Client: The target is a transglycosylase SLT domain-containing protein from Burkholderiales: MLEAVAIDLAQRASVAEVRSSPGAAAQPAWYRPVTAQCLVEEAGRQRLELVKLLAVMKAEGGRVGMFSRNTDGSYDIGPMQVNTIHLPELAKLFNRSAGEVARLMAYDGCFNVAVGAWLLRKRTNEADGDFWYGIGRYHSKTPVHSTRYILRVHSVMQDIVKKSLADDAKARTVTYAGAAAPEQQGQ

The starting design is a 63-residue minibinder: MSKSEEDEEIIEELLELLDFFIETGSGPLEKVARIVRDSDLSPEQQDKAIAIGRRRLRAFRAR

Co-folded model of the target and the binder:
Amino acid sequence: MLEAVAIDLAQRASVAEVRSSPGAAAQPAWYRPVTAQCLVEEAGRQRLELVKLLAVMKAEGGRVGMFSRNTDGSYDIGPMQVNTIHLPELAKLFNRSAGEVARLMAYDGCFNVAVGAWLLRKRTNEADGDFWYGIGRYHSKTPVHSTRYILRVHSVMQDIVKKSLADDAKARTVTYAGAAAPEQQGQ
Amino acid sequence: MSKSEEDEEIIEELLELLDFFIETGSGPLEKVARIVRDSDLSPEQQDKAIAIGRRRLRAFRAR
């Protein structure tokens, strides 16, 4: 059901932003794109519905290689727009320097998704299992913005569901017509 | 956009979220109320949103 949407969103998160990064006239020596497979795997690892992970990634609008500067001087990094405030915790978790983690978050799309999914689970648990309330608290440093973020992610999720259902309806119609045509004597 | 127009949009979106909670889980009004309390709606508009949500939940259950 969500496979075509996941493939499309993974591709969009991986391609355009690498060319637009400041000082990135060429690709870094290494990078890994976001894939539908890693989105599925990381949603499963964190016991998140895939559609919720997709909705957050699309709502964030991030890309591999993307750094978005915040007014407090922090950055949001990569497909999931993971904030640099998390670097000390992540450095401990992965037993790496903050600089190494930041580079992985920027240029390894599936690492970035893994961190993003882990943060969503952490915020959900801090909200007593309430995913929607939890993501609002994750996003907002200002109390009034958490509700607007929740509504944005929910709207994006509804669009993803509608698109996935439309894609399934098209595939079913084409498959039925094709299957019926070859087996009828009119061949 | 005026504050009043923004408030109406937020309330309408909260009602869409309420419908989702009604369809998929328990405690739909409690979940929406928790979110409403963190919003930038005035206390009066928060109460209005919750009251509309309560009426909507009752109407759904009466079907």

How does it sit?

Consultant: Every structure and effect here comes from computer prediction, not measurement. On the binder's first helix, E13, L14, L17, F20 and F21 cover target L151, H154, M157 and W132. On its second, R34 pairs with target D130, I35 rests against target T147 and I150, and D38 hydrogen-bonds to target Y133. Binder E6 and D40 form salt bridges with target R148.

Client: Taking that as the reference, does binding go down with the mutations S2T and G25E?

Consultant: No, predicted binding rises sharply, and this candidate becomes the reference. Both are loop positions. Residue 2 makes no lasting contact either way, while E25, unlike glycine, grazes target K52 and W132. Binder K31 now meets target D130, and D38 adds contacts with target P143 and V144. Glutamate may suit the nearby lysine, but neither mutation is tested alone.

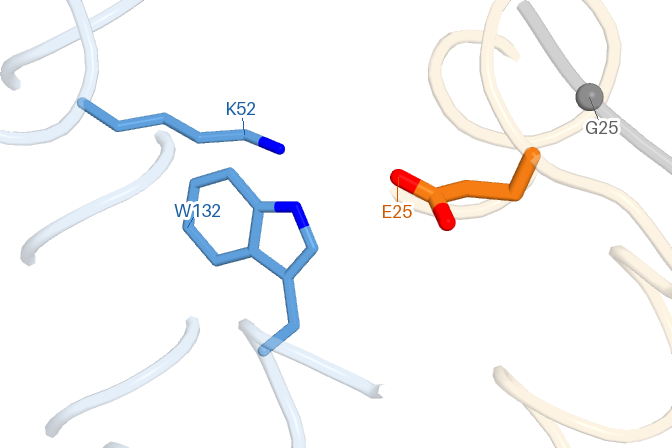
G25E beside target K52 and W132, with the old side chain gray, the new one orange and target residues blue. Only one of the repeated predictions is pictured each time, with dashes for its possible hydrogen bonds; the text follows the consensus of the predictions, so the two can differ.

Client: Describe how the D38W, D40F candidate binds compared with the reference.

Consultant: Far more weakly, by prediction, with no reliable placement on the target. Aromatic rings cannot reproduce D38's acidic hydrogen bond to target Y133 or D40's salt bridge to target R148, which may explain it.

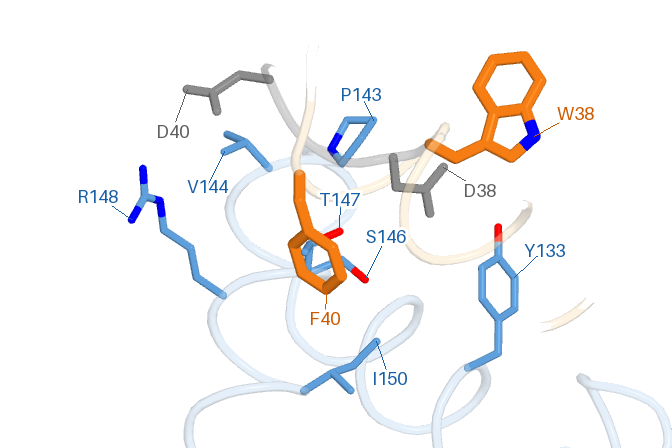
D38W and D40F overlaid on the earlier pose, near target Y133, V144 and R148.

Client: Is E25D with I35F a neutral change?

Consultant: No, it is predicted to be very harmful, and the binding mode becomes uncertain. Aspartate shortens the reach of residue 25, while phenylalanine may be too bulky where I35 fits against target T147 and I150.

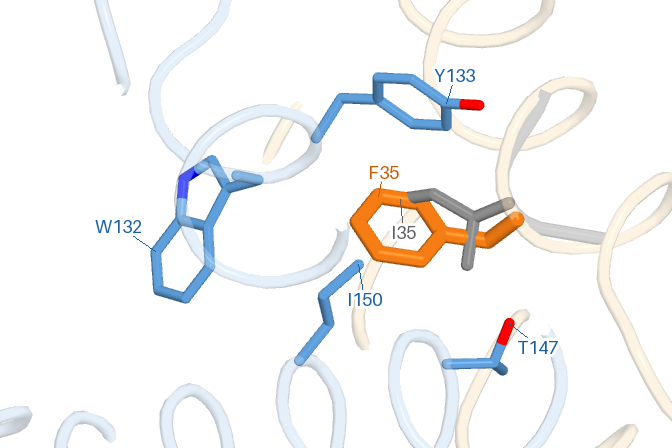
I35F overlaid on the earlier pose, near target Y133, T147 and I150.

Client: Does L17E with R34E outperform the reference?

Consultant: It underperforms badly in the prediction, with no dependable pose. L17 lies against target L151 and H154, where burying a charge is probably costly. R34E puts an acid in place of target D130's positive partner, inviting repulsion.

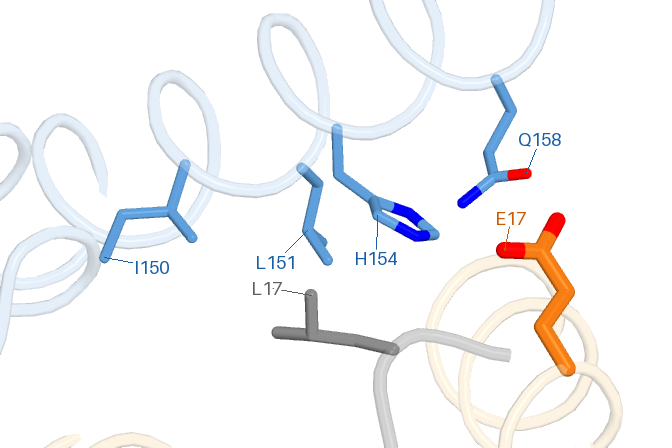
L17E overlaid on the earlier pose, near target I150, L151 and H154.

Client: How would you describe the impact of E25K with I35L?

Consultant: Strongly negative, most likely, and no clear pose emerges. Lysine brings a like charge toward target K52. Leucine is as greasy as isoleucine but branches differently, so it may fit target T147 and I150 poorly.

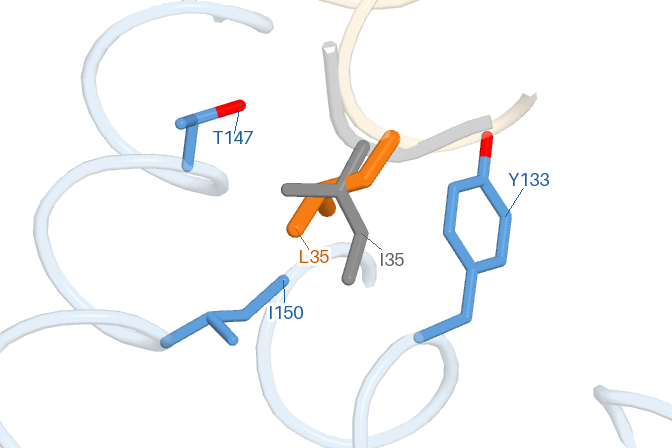
I35L overlaid on the earlier pose, near target Y133, T147 and I150.

Client: Give me a call on K31Y with D38K: keep, cut or indifferent?

Consultant: Cut; predicted binding falls steeply and the placement is unreliable. Tyrosine removes a positive charge beside target D130. Lysine replaces the acid bonded to target Y133 and may be repelled by target R137.

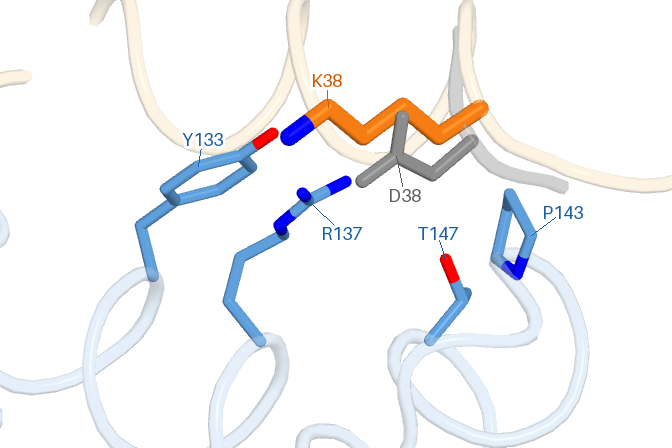
D38K overlaid on the earlier pose, near target Y133, R137 and P143.

Client: After E16K and F20Y, does binding drop?

Consultant: No, it is predicted to rise, making this the new reference. Residue 16 only brushes target H154, before and after. Y20 keeps phenylalanine's contacts with target W132, H154 and M157 while adding a hydroxyl. The unchanged contacts leave the gain unexplained.

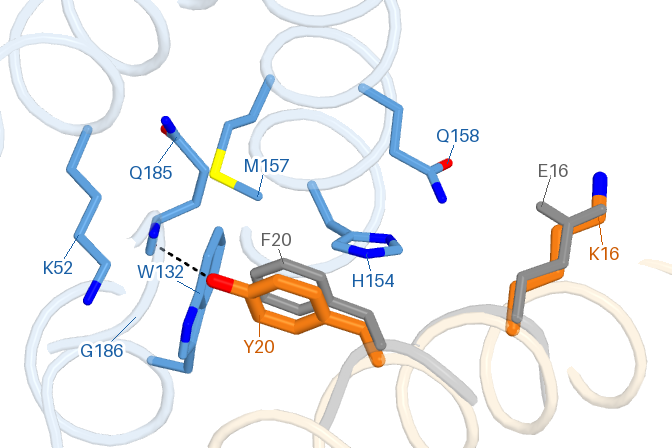
F20Y and E16K near target W132, H154 and M157.

Client: How does the E6Q, I10L candidate compare?

Consultant: It is expected to bind more weakly than the reference. In the first helix, L10 packs against target R148, which I10 only skims. However, Q6 loses glutamate's light contact with that arginine, and binder S39 loses its backbone hydrogen bond to target T147. Those losses may outweigh the packing.

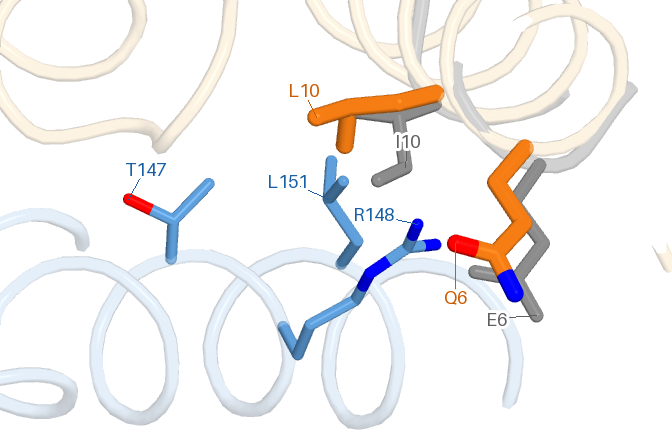
I10L and E6Q near target T147, R148 and L151.

Client: Is I10M with Q45L neutral for binding?

Consultant: No, it is predicted to help, and the reference now includes both. Flexible M10 settles against target R148, while residue 45, in the third helix, has no lasting target contact either way. L10 reaches that arginine too, so this contact alone cannot account for the gain.

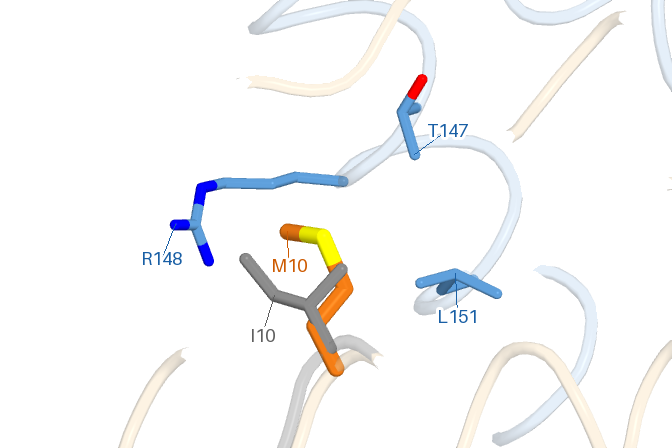
I10M near target T147, R148 and L151.

Client: Is it fair to say L17F with R34S beats the reference?

Consultant: No, it is predicted to fall far short, without a trustworthy pose. Phenylalanine may crowd target L151 and H154, where leucine fits. Serine has neither arginine's charge for target D130 nor its length for lying against target Y133.

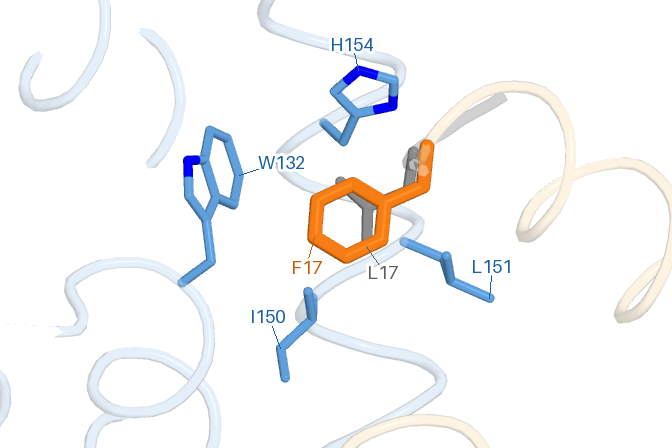
L17F overlaid on the earlier pose, near target I150, L151 and H154.

Client: What is the impact of Y20H with F21K?

Consultant: Very negative, most likely, with no settled placement. Both original rings contact target W132, and Y20 also covers target H154 and M157. A smaller polar ring and a charged chain probably serve this largely hydrophobic patch poorly.

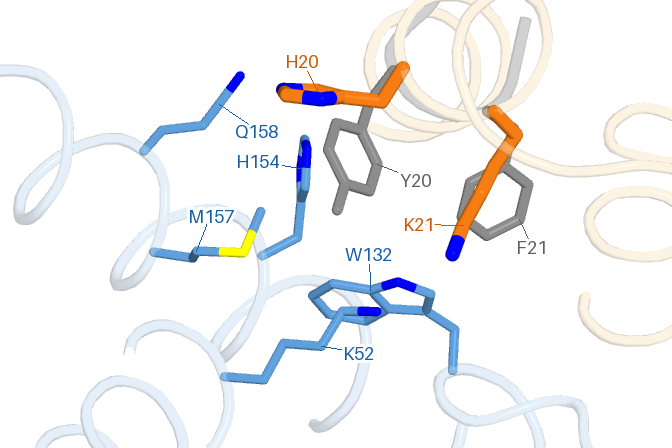
Y20H and F21K overlaid on the earlier pose, near target W132, H154 and M157.

Client: K16H with D40E: keep, cut or indifferent?

Consultant: Indifferent; predicted binding is about level, so the reference stands. Residue 16 still grazes target H154. E40 retains the contact with target V144 and the salt bridge to target R148, suggesting either acid serves in this loop. Binder K3 no longer sits near that arginine's like charge, with no evident benefit.

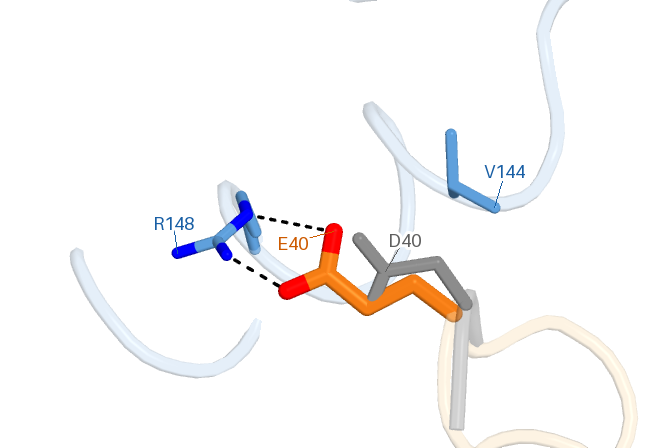
D40E near target V144 and R148.

Client: Does binding go down with F21K and I35L?

Consultant: Yes, steeply in the prediction, and the pose is uncertain. The candidate gives up a ring against target W132 and reshapes the side chain against target T147 and I150. Each mutation appears in an earlier poor candidate, but neither is ever isolated.

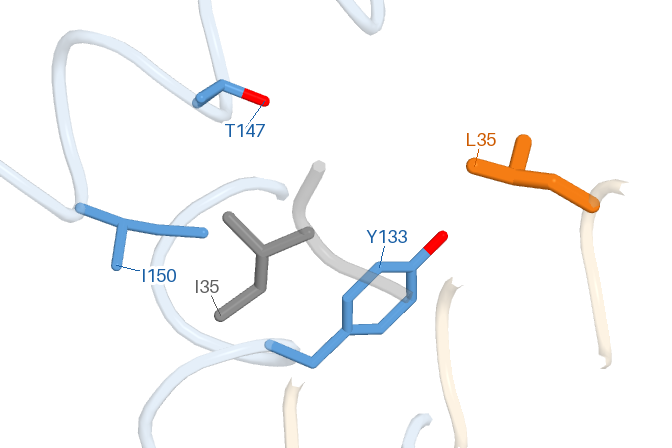
I35L overlaid on the earlier pose, near target Y133, T147 and I150.

Client: Describe how Y20F with K31L binds against the reference.

Consultant: Much more weakly, as modelled, and in a shifted pose. L31 lies on target W132 and Y133, whereas K31 meets target D130. Residue 20 leaves its usual patch for target L151. Binder E9 gains a salt bridge to target R148, but M10 loses its contact there. Since earlier references accommodate F20, K31L is the likelier cause.

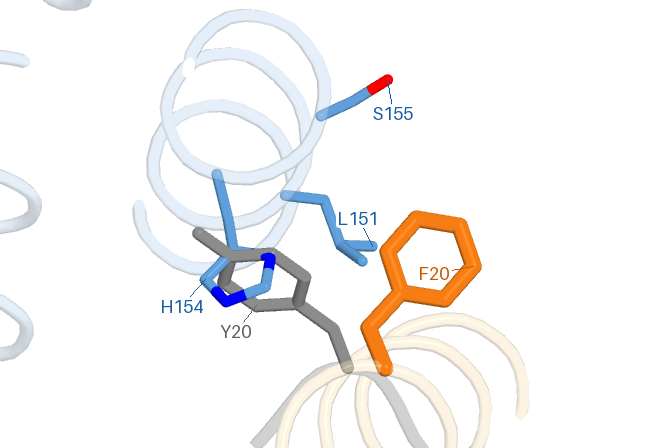
Y20F near target L151, H154 and S155, with the old binder overlaid on the new pose.

Client: Is F21W with E25L a neutral change?

Consultant: No, predicted binding suffers greatly, and no convincing pose remains. Both positions adjoin target W132. Tryptophan may be too large for phenylalanine's place, and leucine removes the loop's negative charge; either could be responsible.

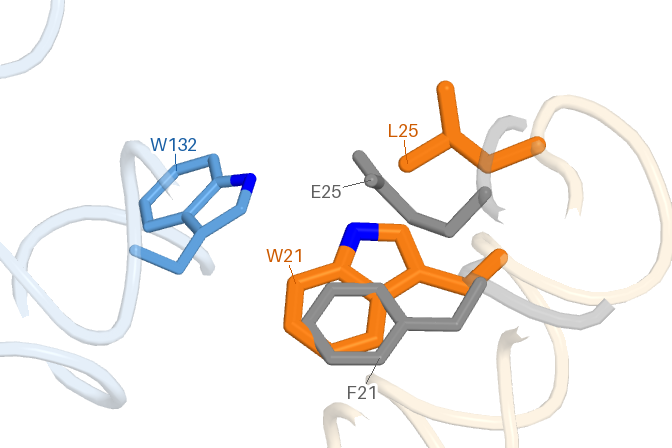
F21W and E25L near target W132.

Client: Does Y20Q with K31A outperform the reference?

Consultant: No, it is predicted to do far worse, in a different pose. Q20 contacts target L151 instead of W132, H154 and M157, and A31 trades target D130 for W132 and Y133. The resemblance to the K31L candidate suggests that lysine helps position the binder, though losing the ring at 20 may also matter.

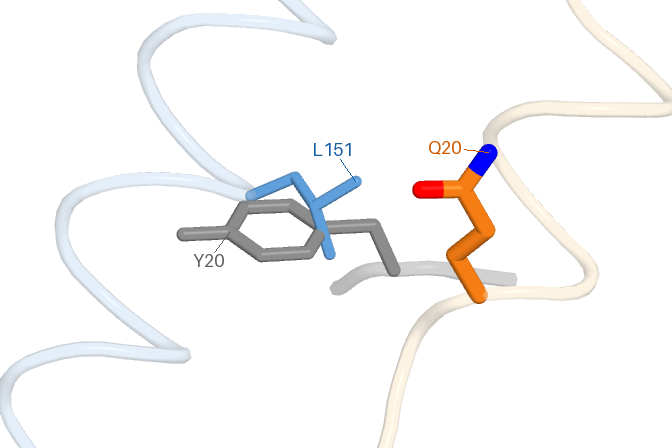
Y20Q near target L151, with the old binder overlaid on the new pose.

Client: Which design is best overall?

Consultant: The one carrying S2T, I10M, E16K, F20Y, G25E and Q45L: MTKSEEDEEMIEELLKLLDYFIETESGPLEKVARIVRDSDLSPELQDKAIAIGRRRLRAFRAR

Its predicted binding is far better than the starting design's, and its interface is modelled with confidence.

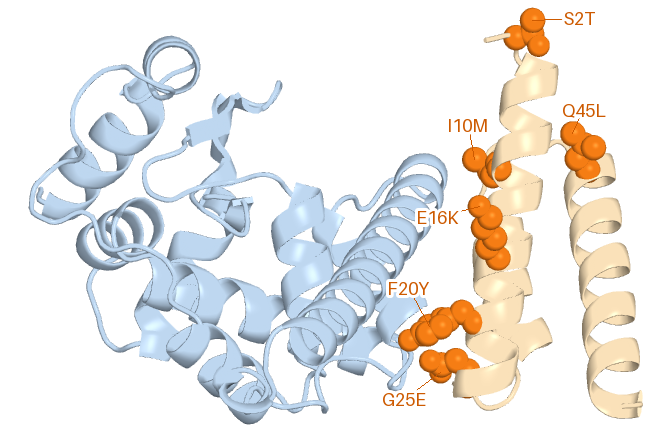
The final complex, with the target pale blue, the binder pale orange and side chains that differ from the start as orange spheres.

Client: What does this target want from a binder?

Consultant: The predictions favor closely fitted hydrophobic side chains: L14 and L17 against target L151, tyrosine or phenylalanine at 20 and F21 against target W132, and I35 against target T147 and I150. Around them, they favor matched charges: K31 and R34 by target D130, D38 by target Y133 and R137, and either acid at 40 for target R148. M10 and E25 belong to improved candidates, although paired mutations leave individual credit uncertain.

With the same caution, the predictions argue against charges at 17 or 21, larger rings at 17, 21 or 35, polar replacements for the ring at 20, even leucine at 35, and removing or reversing the charges at 31, 34, 38 and 40.